# Editing a minibinder against RecX

An arginine stands out on one helix of the regulatory protein RecX from Gammaproteobacteria, offering both a positive charge and a long side chain to lie against. Lysines and tyrosines surround it, forming the site that a 64-residue helical minibinder covers. Every structure described here is computed rather than measured, as is every gain, loss or tie.

Target sequence: MTSQELYDHAVSLLARRDYASGELTRALSKMTENRENIDKALSRLIECGYLDDHRLITHLIDKYVRKKHGPARIKQEIRQKGFSKELIEQVLDKVDVDWYAMARELKVSKFGDEVASEAKEKNKQIRYLQYKGFSMDMIFEALS

Starting binder: SDRELLEAAIAAYRDQIAADIGAERFDALPLAEKGLRFFQRAIEAGVSDEEYERLDRGQTELLQ

Initially, the binder's third helix sets F39 against this arginine, target R127, and the following loop meets target Y131. The fourth helix presents Y52 and the acidic D49, E53 and D56. Each design is made from, and compared with, the best so far, called the incumbent. Edited positions always belong to the binder.

## Y to I at position 52

Against the incumbent, Y to I at position 52 is predicted to leave a far poorer binder. The tyrosine rests against target Y128 and Y131 and hydrogen-bonds to the backbone of R127 and Y128. Isoleucine yields no reliable pose, probably because it lacks the ring and hydroxyl.

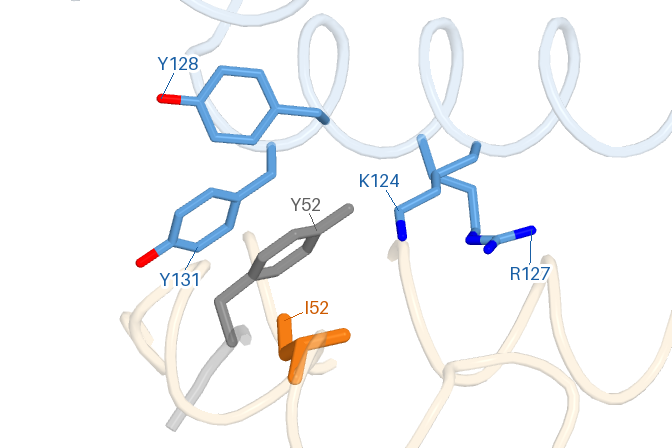
Y to I at position 52 on the earlier pose, with the old side chain gray, the new orange, and target K124, R127, Y128 and Y131 blue. Here and below, any dashes link polar atoms that lie close in one sampled model; some don't hold up in repeat predictions, and the text doesn't count them.

## E to F at position 53

According to the prediction, E to F at position 53 makes the binder much worse at holding the target. The glutamate forms a salt bridge with target K110, which an uncharged ring cannot replace. That may be why the variant cannot be placed confidently.

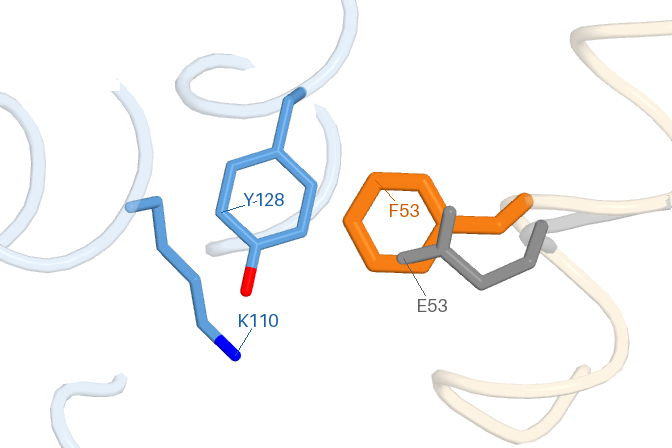
E to F at position 53, beside target K110 and Y128.

## L to E at position 63

The thing to know about L to E at position 63 is that it strengthens the predicted interaction. Leucine, late in the fourth helix, only grazes target K120 and R127, whereas glutamate forms a salt bridge with R127, suggesting that acid suits this basic patch. Binder Q59 also settles against R127, while T60 loses its hydrogen bond to it. This design becomes the incumbent.

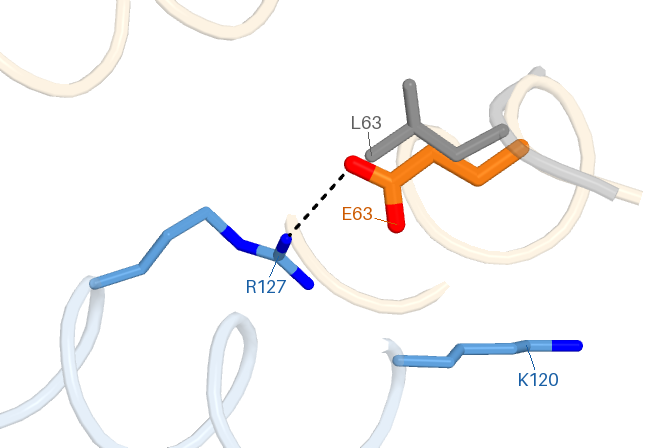
L to E at position 63, beside target K120 and R127.

## I to L at position 43, E to H at position 44

Together, these third-helix edits are predicted to give a better binder, and both are kept. I43 lies against target R73, Q76 and Y131, and E44 brushes Q76, yet neither replacement makes a lasting contact. Binder D56 also stops packing against target K124, so the contacts do not explain the gain.

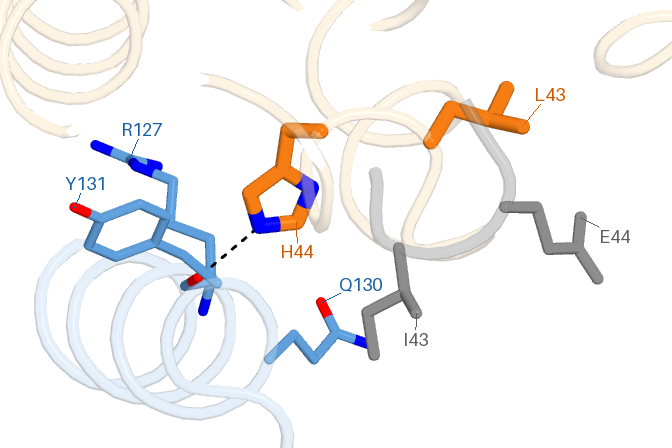
I to L at position 43 and E to H at position 44, overlaid on the new pose near target R127, Q130 and Y131.

## H to E at position 44, D to S at position 56

According to the prediction, this pair makes the binder far worse at holding RecX, with no dependable pose. H44 has no stable contact, but D56 forms salt bridges with target K124 and R127, making its loss the likelier cause.

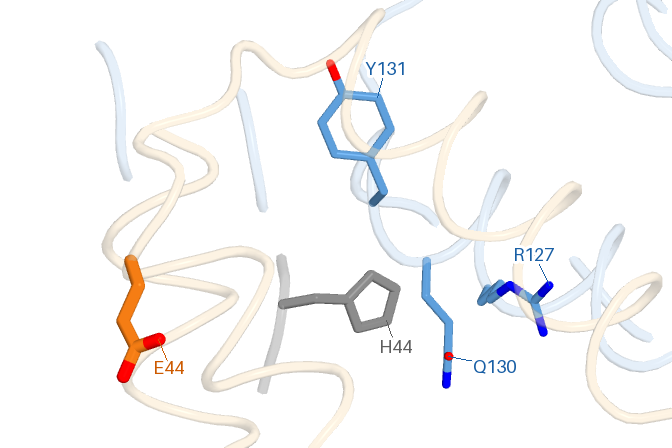
H to E at position 44 on the earlier pose, near target R127, Q130 and Y131.

## L to Y at position 36, E to R at position 63

These edits leave the predicted interaction about the same, and neither is kept. L36 skims target N123, and E63, in this incumbent, lies against target K120 with a backbone hydrogen bond. Neither replacement engages steadily, but new contacts from binder D56 to target K124 and binder T60 to target K120 may compensate.

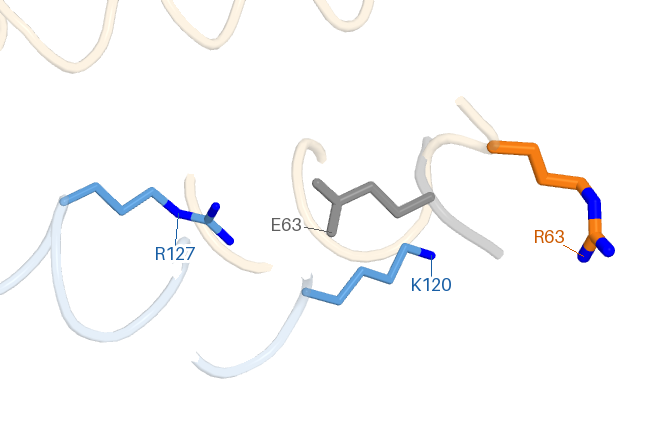
E to R at position 63, beside target K120 and R127.

## A to G at position 45, S to F at 48, Q to S at 59, E to D at 63

Against the incumbent, these edits are predicted to leave a much poorer binder. Positions 59 and 63 release target R127 and K120, and position 45 stays out of contact. The binder sits differently, with its loop residue F48 against target R55, L56 and H59. The exposed ring may favor another surface, though no edit is isolated.

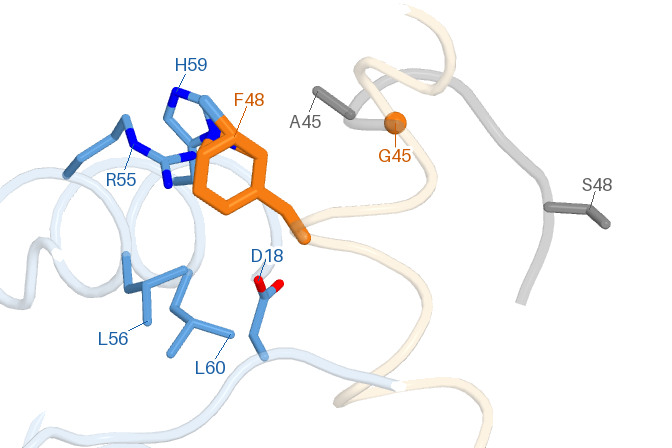
S to F at position 48 and A to G at position 45, overlaid on the new pose near target R55, L56 and H59.

## A to E at position 8

As modelled, A to E at position 8 makes the binder far worse at holding the target. No trustworthy pose emerges. This first-helix alanine has no steady target contact, so the interface offers no explanation.

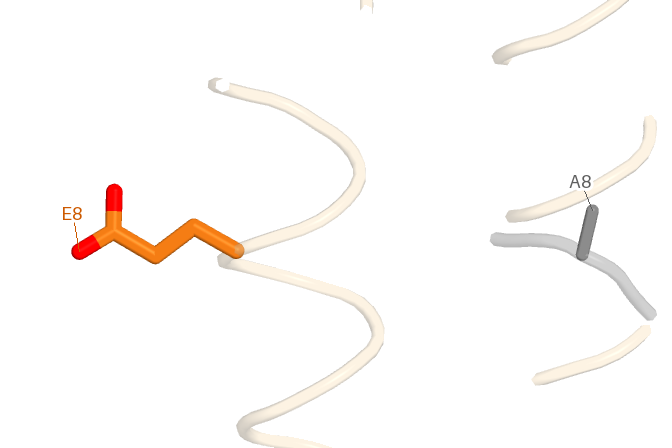
A to E at position 8 on the earlier pose, with no target residue nearby.

## D to S at position 56

The point about D to S at position 56 is that, even alone, it greatly weakens the predicted interaction. Neutral serine cannot reproduce the salt bridges to target K124 and R127, and the placement again becomes uncertain. The charge appears to anchor the fourth helix.

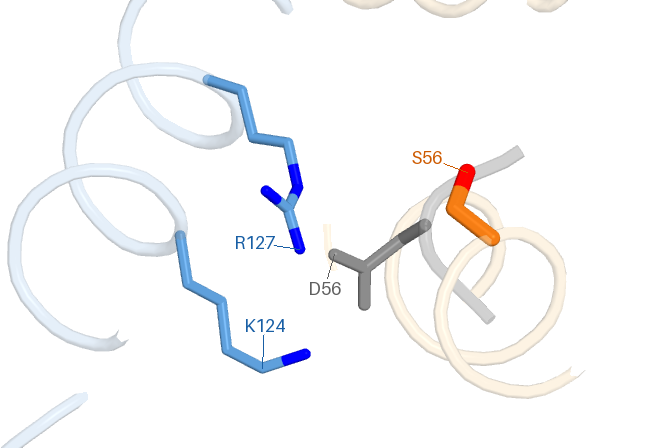
D to S at position 56 on the earlier pose, beside target K124 and R127.

## H to E at position 44, A to V at 45, Y to F at 52, E to L at 63

This combination is predicted to give a poorer binder than the incumbent. F52 still nestles against target R127, Y128 and Y131 but, lacking a hydroxyl, loses the hydrogen bond to the Y128 backbone. L63 touches target K120 without the former backbone bond, E44 grazes target Q76, and V45 stays clear. Binder V47 also loses its packing against target Y131, and D56 its bridge to target K124, so the cost may be shared.

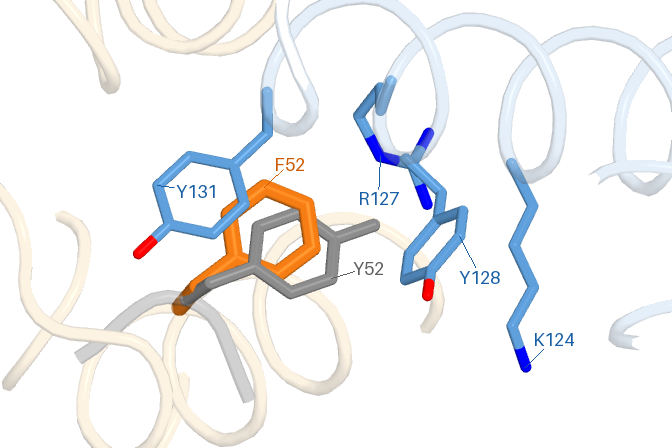
Y to F at position 52, among target K124, R127, Y128 and Y131.

## E to R at position 7, A to E at 8, G to A at 58, T to D at 60

According to the prediction, these edits make the binder better at holding the target, and all pass into the new incumbent. Where T60 scarcely reaches target K124 and R127, D60 forms salt bridges with both and leans on K124. This is a plausible but unisolated source of the gain, since the other positions make no steady contact. E8, harmful alone, is tolerated here, perhaps because neighboring R7 offsets its charge.

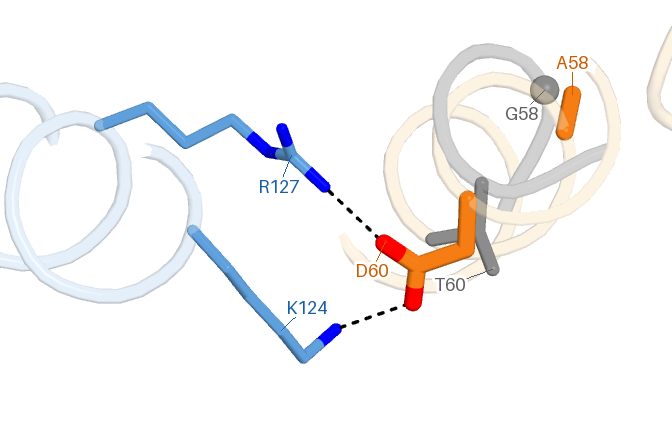
T to D at position 60 and G to A at position 58, near target K124 and R127.

## A to L at position 45

A to L at position 45 leaves the predicted interaction essentially alone and is not kept. Neither side chain engages the target, and binder E63 loses its backbone hydrogen bond to target K120 at little apparent cost.

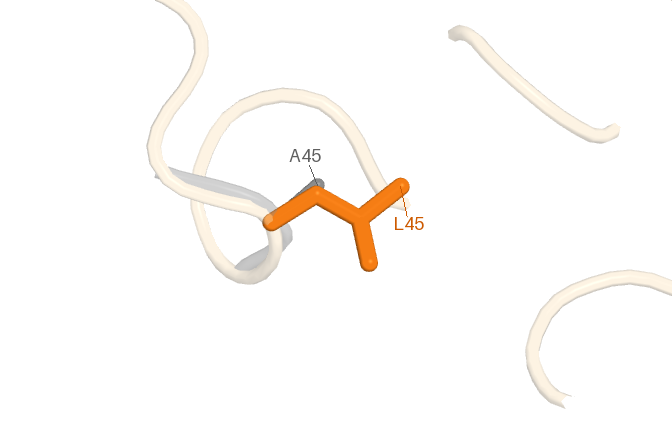
A to L at position 45, with no target residue nearby.

## F to S at position 39, L to Q at 43, S to Y at 48, D to V at 49

Against the incumbent, this set is predicted to leave a far poorer binder, without a credible pose. In the incumbent, F39 covers target R127, and L43 now fits against target A72, R73 and Q76. S48 and D49 hydrogen-bond to target Y131, and D49 pairs with target R73. Removing nonpolar surface and a charge together probably undoes this region.

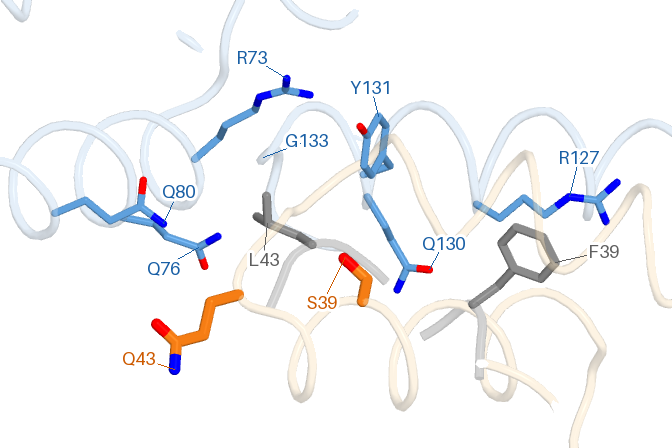
L to Q at position 43 and F to S at position 39 on the earlier pose, near target R73, Q76, R127 and Y131.

## Q to V at position 16

By the prediction, Q to V at position 16 makes the binder much worse at holding RecX. Neither residue contacts the target steadily, yet the pose shifts and binder D60 stops leaning on target K124. Valine, a poor helix former, may disturb the first helix and act indirectly.

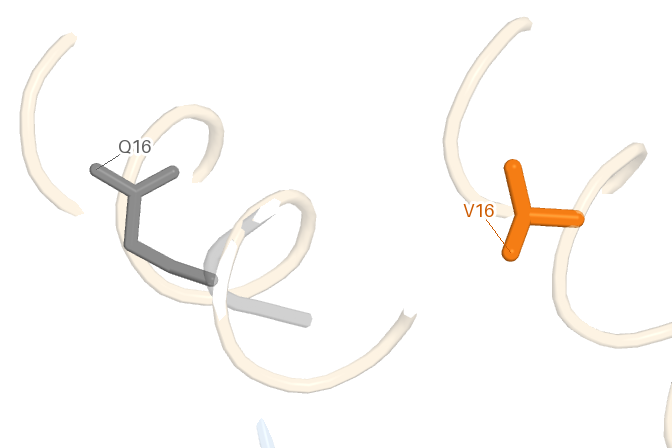
Q to V at position 16, overlaid on the new pose with no target residue nearby.

## F to W at position 39

What matters about F to W at position 39 is that it sharply weakens the predicted interaction. Tryptophan still covers target R127, but binder D49 loses its salt bridge to target R73, and binder Y52 its packing and hydrogen bond with R127. The larger ring may wedge the surfaces apart.

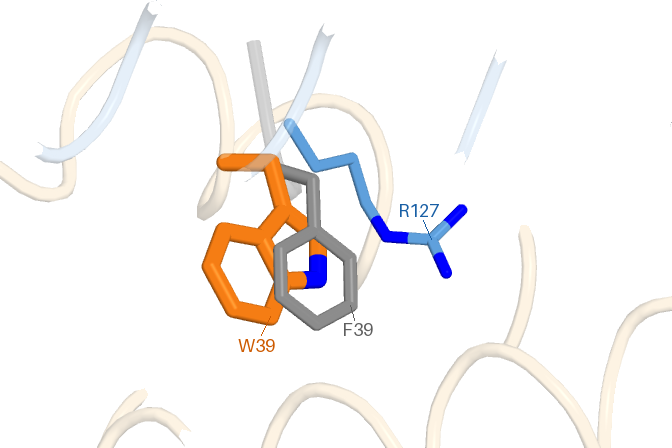
F to W at position 39, against target R127.

## R to E at position 7, A to L at 9, H to E at 44, D to S at 56

These edits are expected to leave a far poorer binder, with no reliable placement. Positions 7 and 9 lack steady contacts, and H44 only brushes target Q76. Losing the D56 bridges to target K124 and R127 is the likeliest cause, even with D60 present.

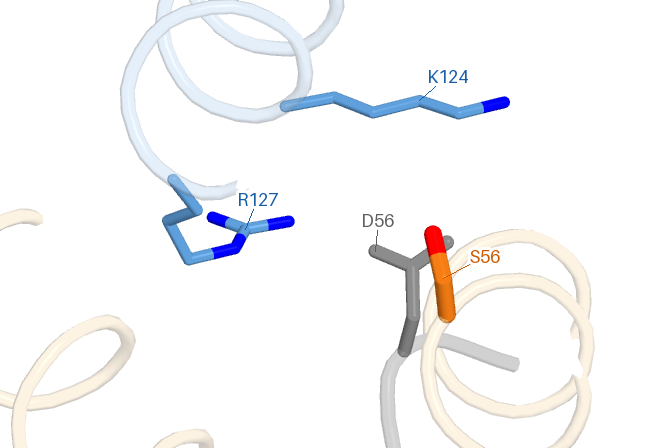
D to S at position 56, beside target K124 and R127.

## F to M at position 39

According to the prediction, F to M at position 39 makes the binder no better or worse at holding the target, so the incumbent stays. Flexible, nonpolar methionine seems an adequate cover for target R127, although binder Y52 no longer packs against that arginine.

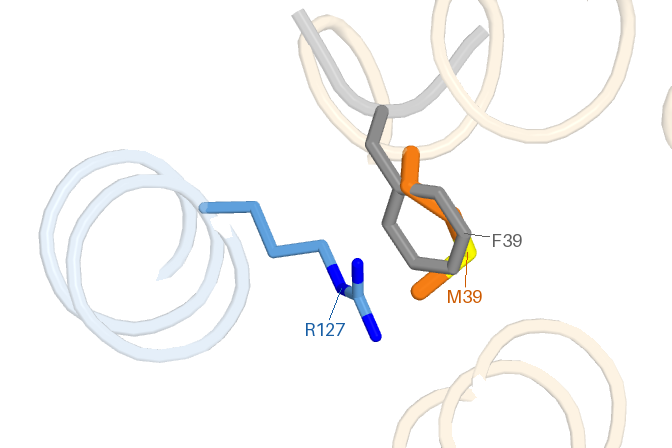
F to M at position 39, against target R127.

## F to Y at position 39, D to N at 56, Q to G at 59, E to L at 63

The thing to know about these edits is that they greatly weaken the predicted interaction, leaving no convincing pose. F39, D56 and Q59 all meet target R127 in the incumbent, and E63 meets target K120. Neutralizing D56 is a likely contributor, given the serine result, and glycine may also loosen the helix.

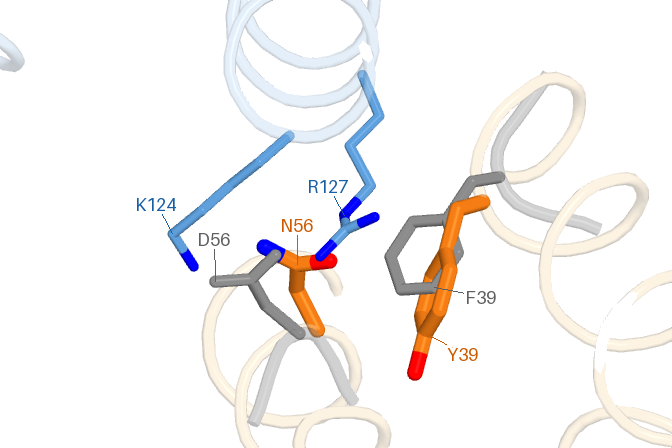
D to N at position 56 and F to Y at position 39 on the earlier pose, near target K124 and R127.

## What RecX wants from a binder

The best design is the eleventh, predicted to bind far better than the start. It carries R7, E8, L43, H44, A58, D60 and E63.

Final sequence: SDRELLREAIAAYRDQIAADIGAERFDALPLAEKGLRFFQRALHAGVSDEEYERLDRAQDELEQ

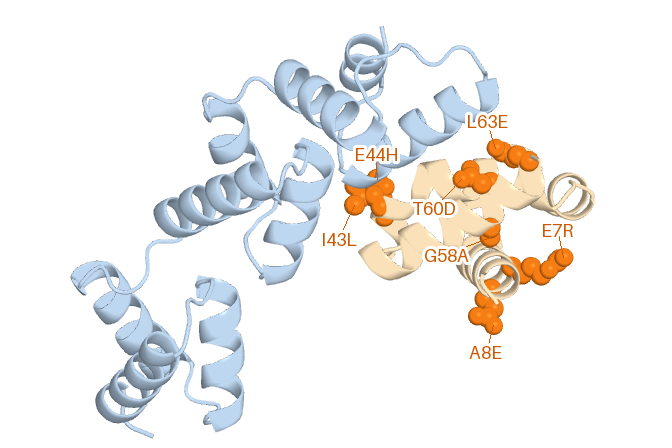
The final complex, with the target pale blue, the binder pale orange, and side chains that differ from the start as orange spheres.

The predictions favor an acidic fourth helix facing the target's basic residues: D49 at R73, E53 at K110, and D56 and D60 at K124 and R127. Glutamate improves on leucine at binder position 63, though its charge seems less essential. Position 52 favors tyrosine, which combines ring packing with hydrogen bonds to the target backbone. Position 39 suits phenylalanine or methionine over target R127, while nonpolar L43 meets target A72, R73 and Q76, and the loop at V47 and S48 holds target Y131 through backbone hydrogen bonds.

The predictions disfavor removing the acid at position 53 or 56, losing the ring at 52, enlarging 39 to tryptophan and, less certainly, placing an aromatic residue at 48. They also counsel care at positions 8 and 16, where an edit can be costly without touching RecX.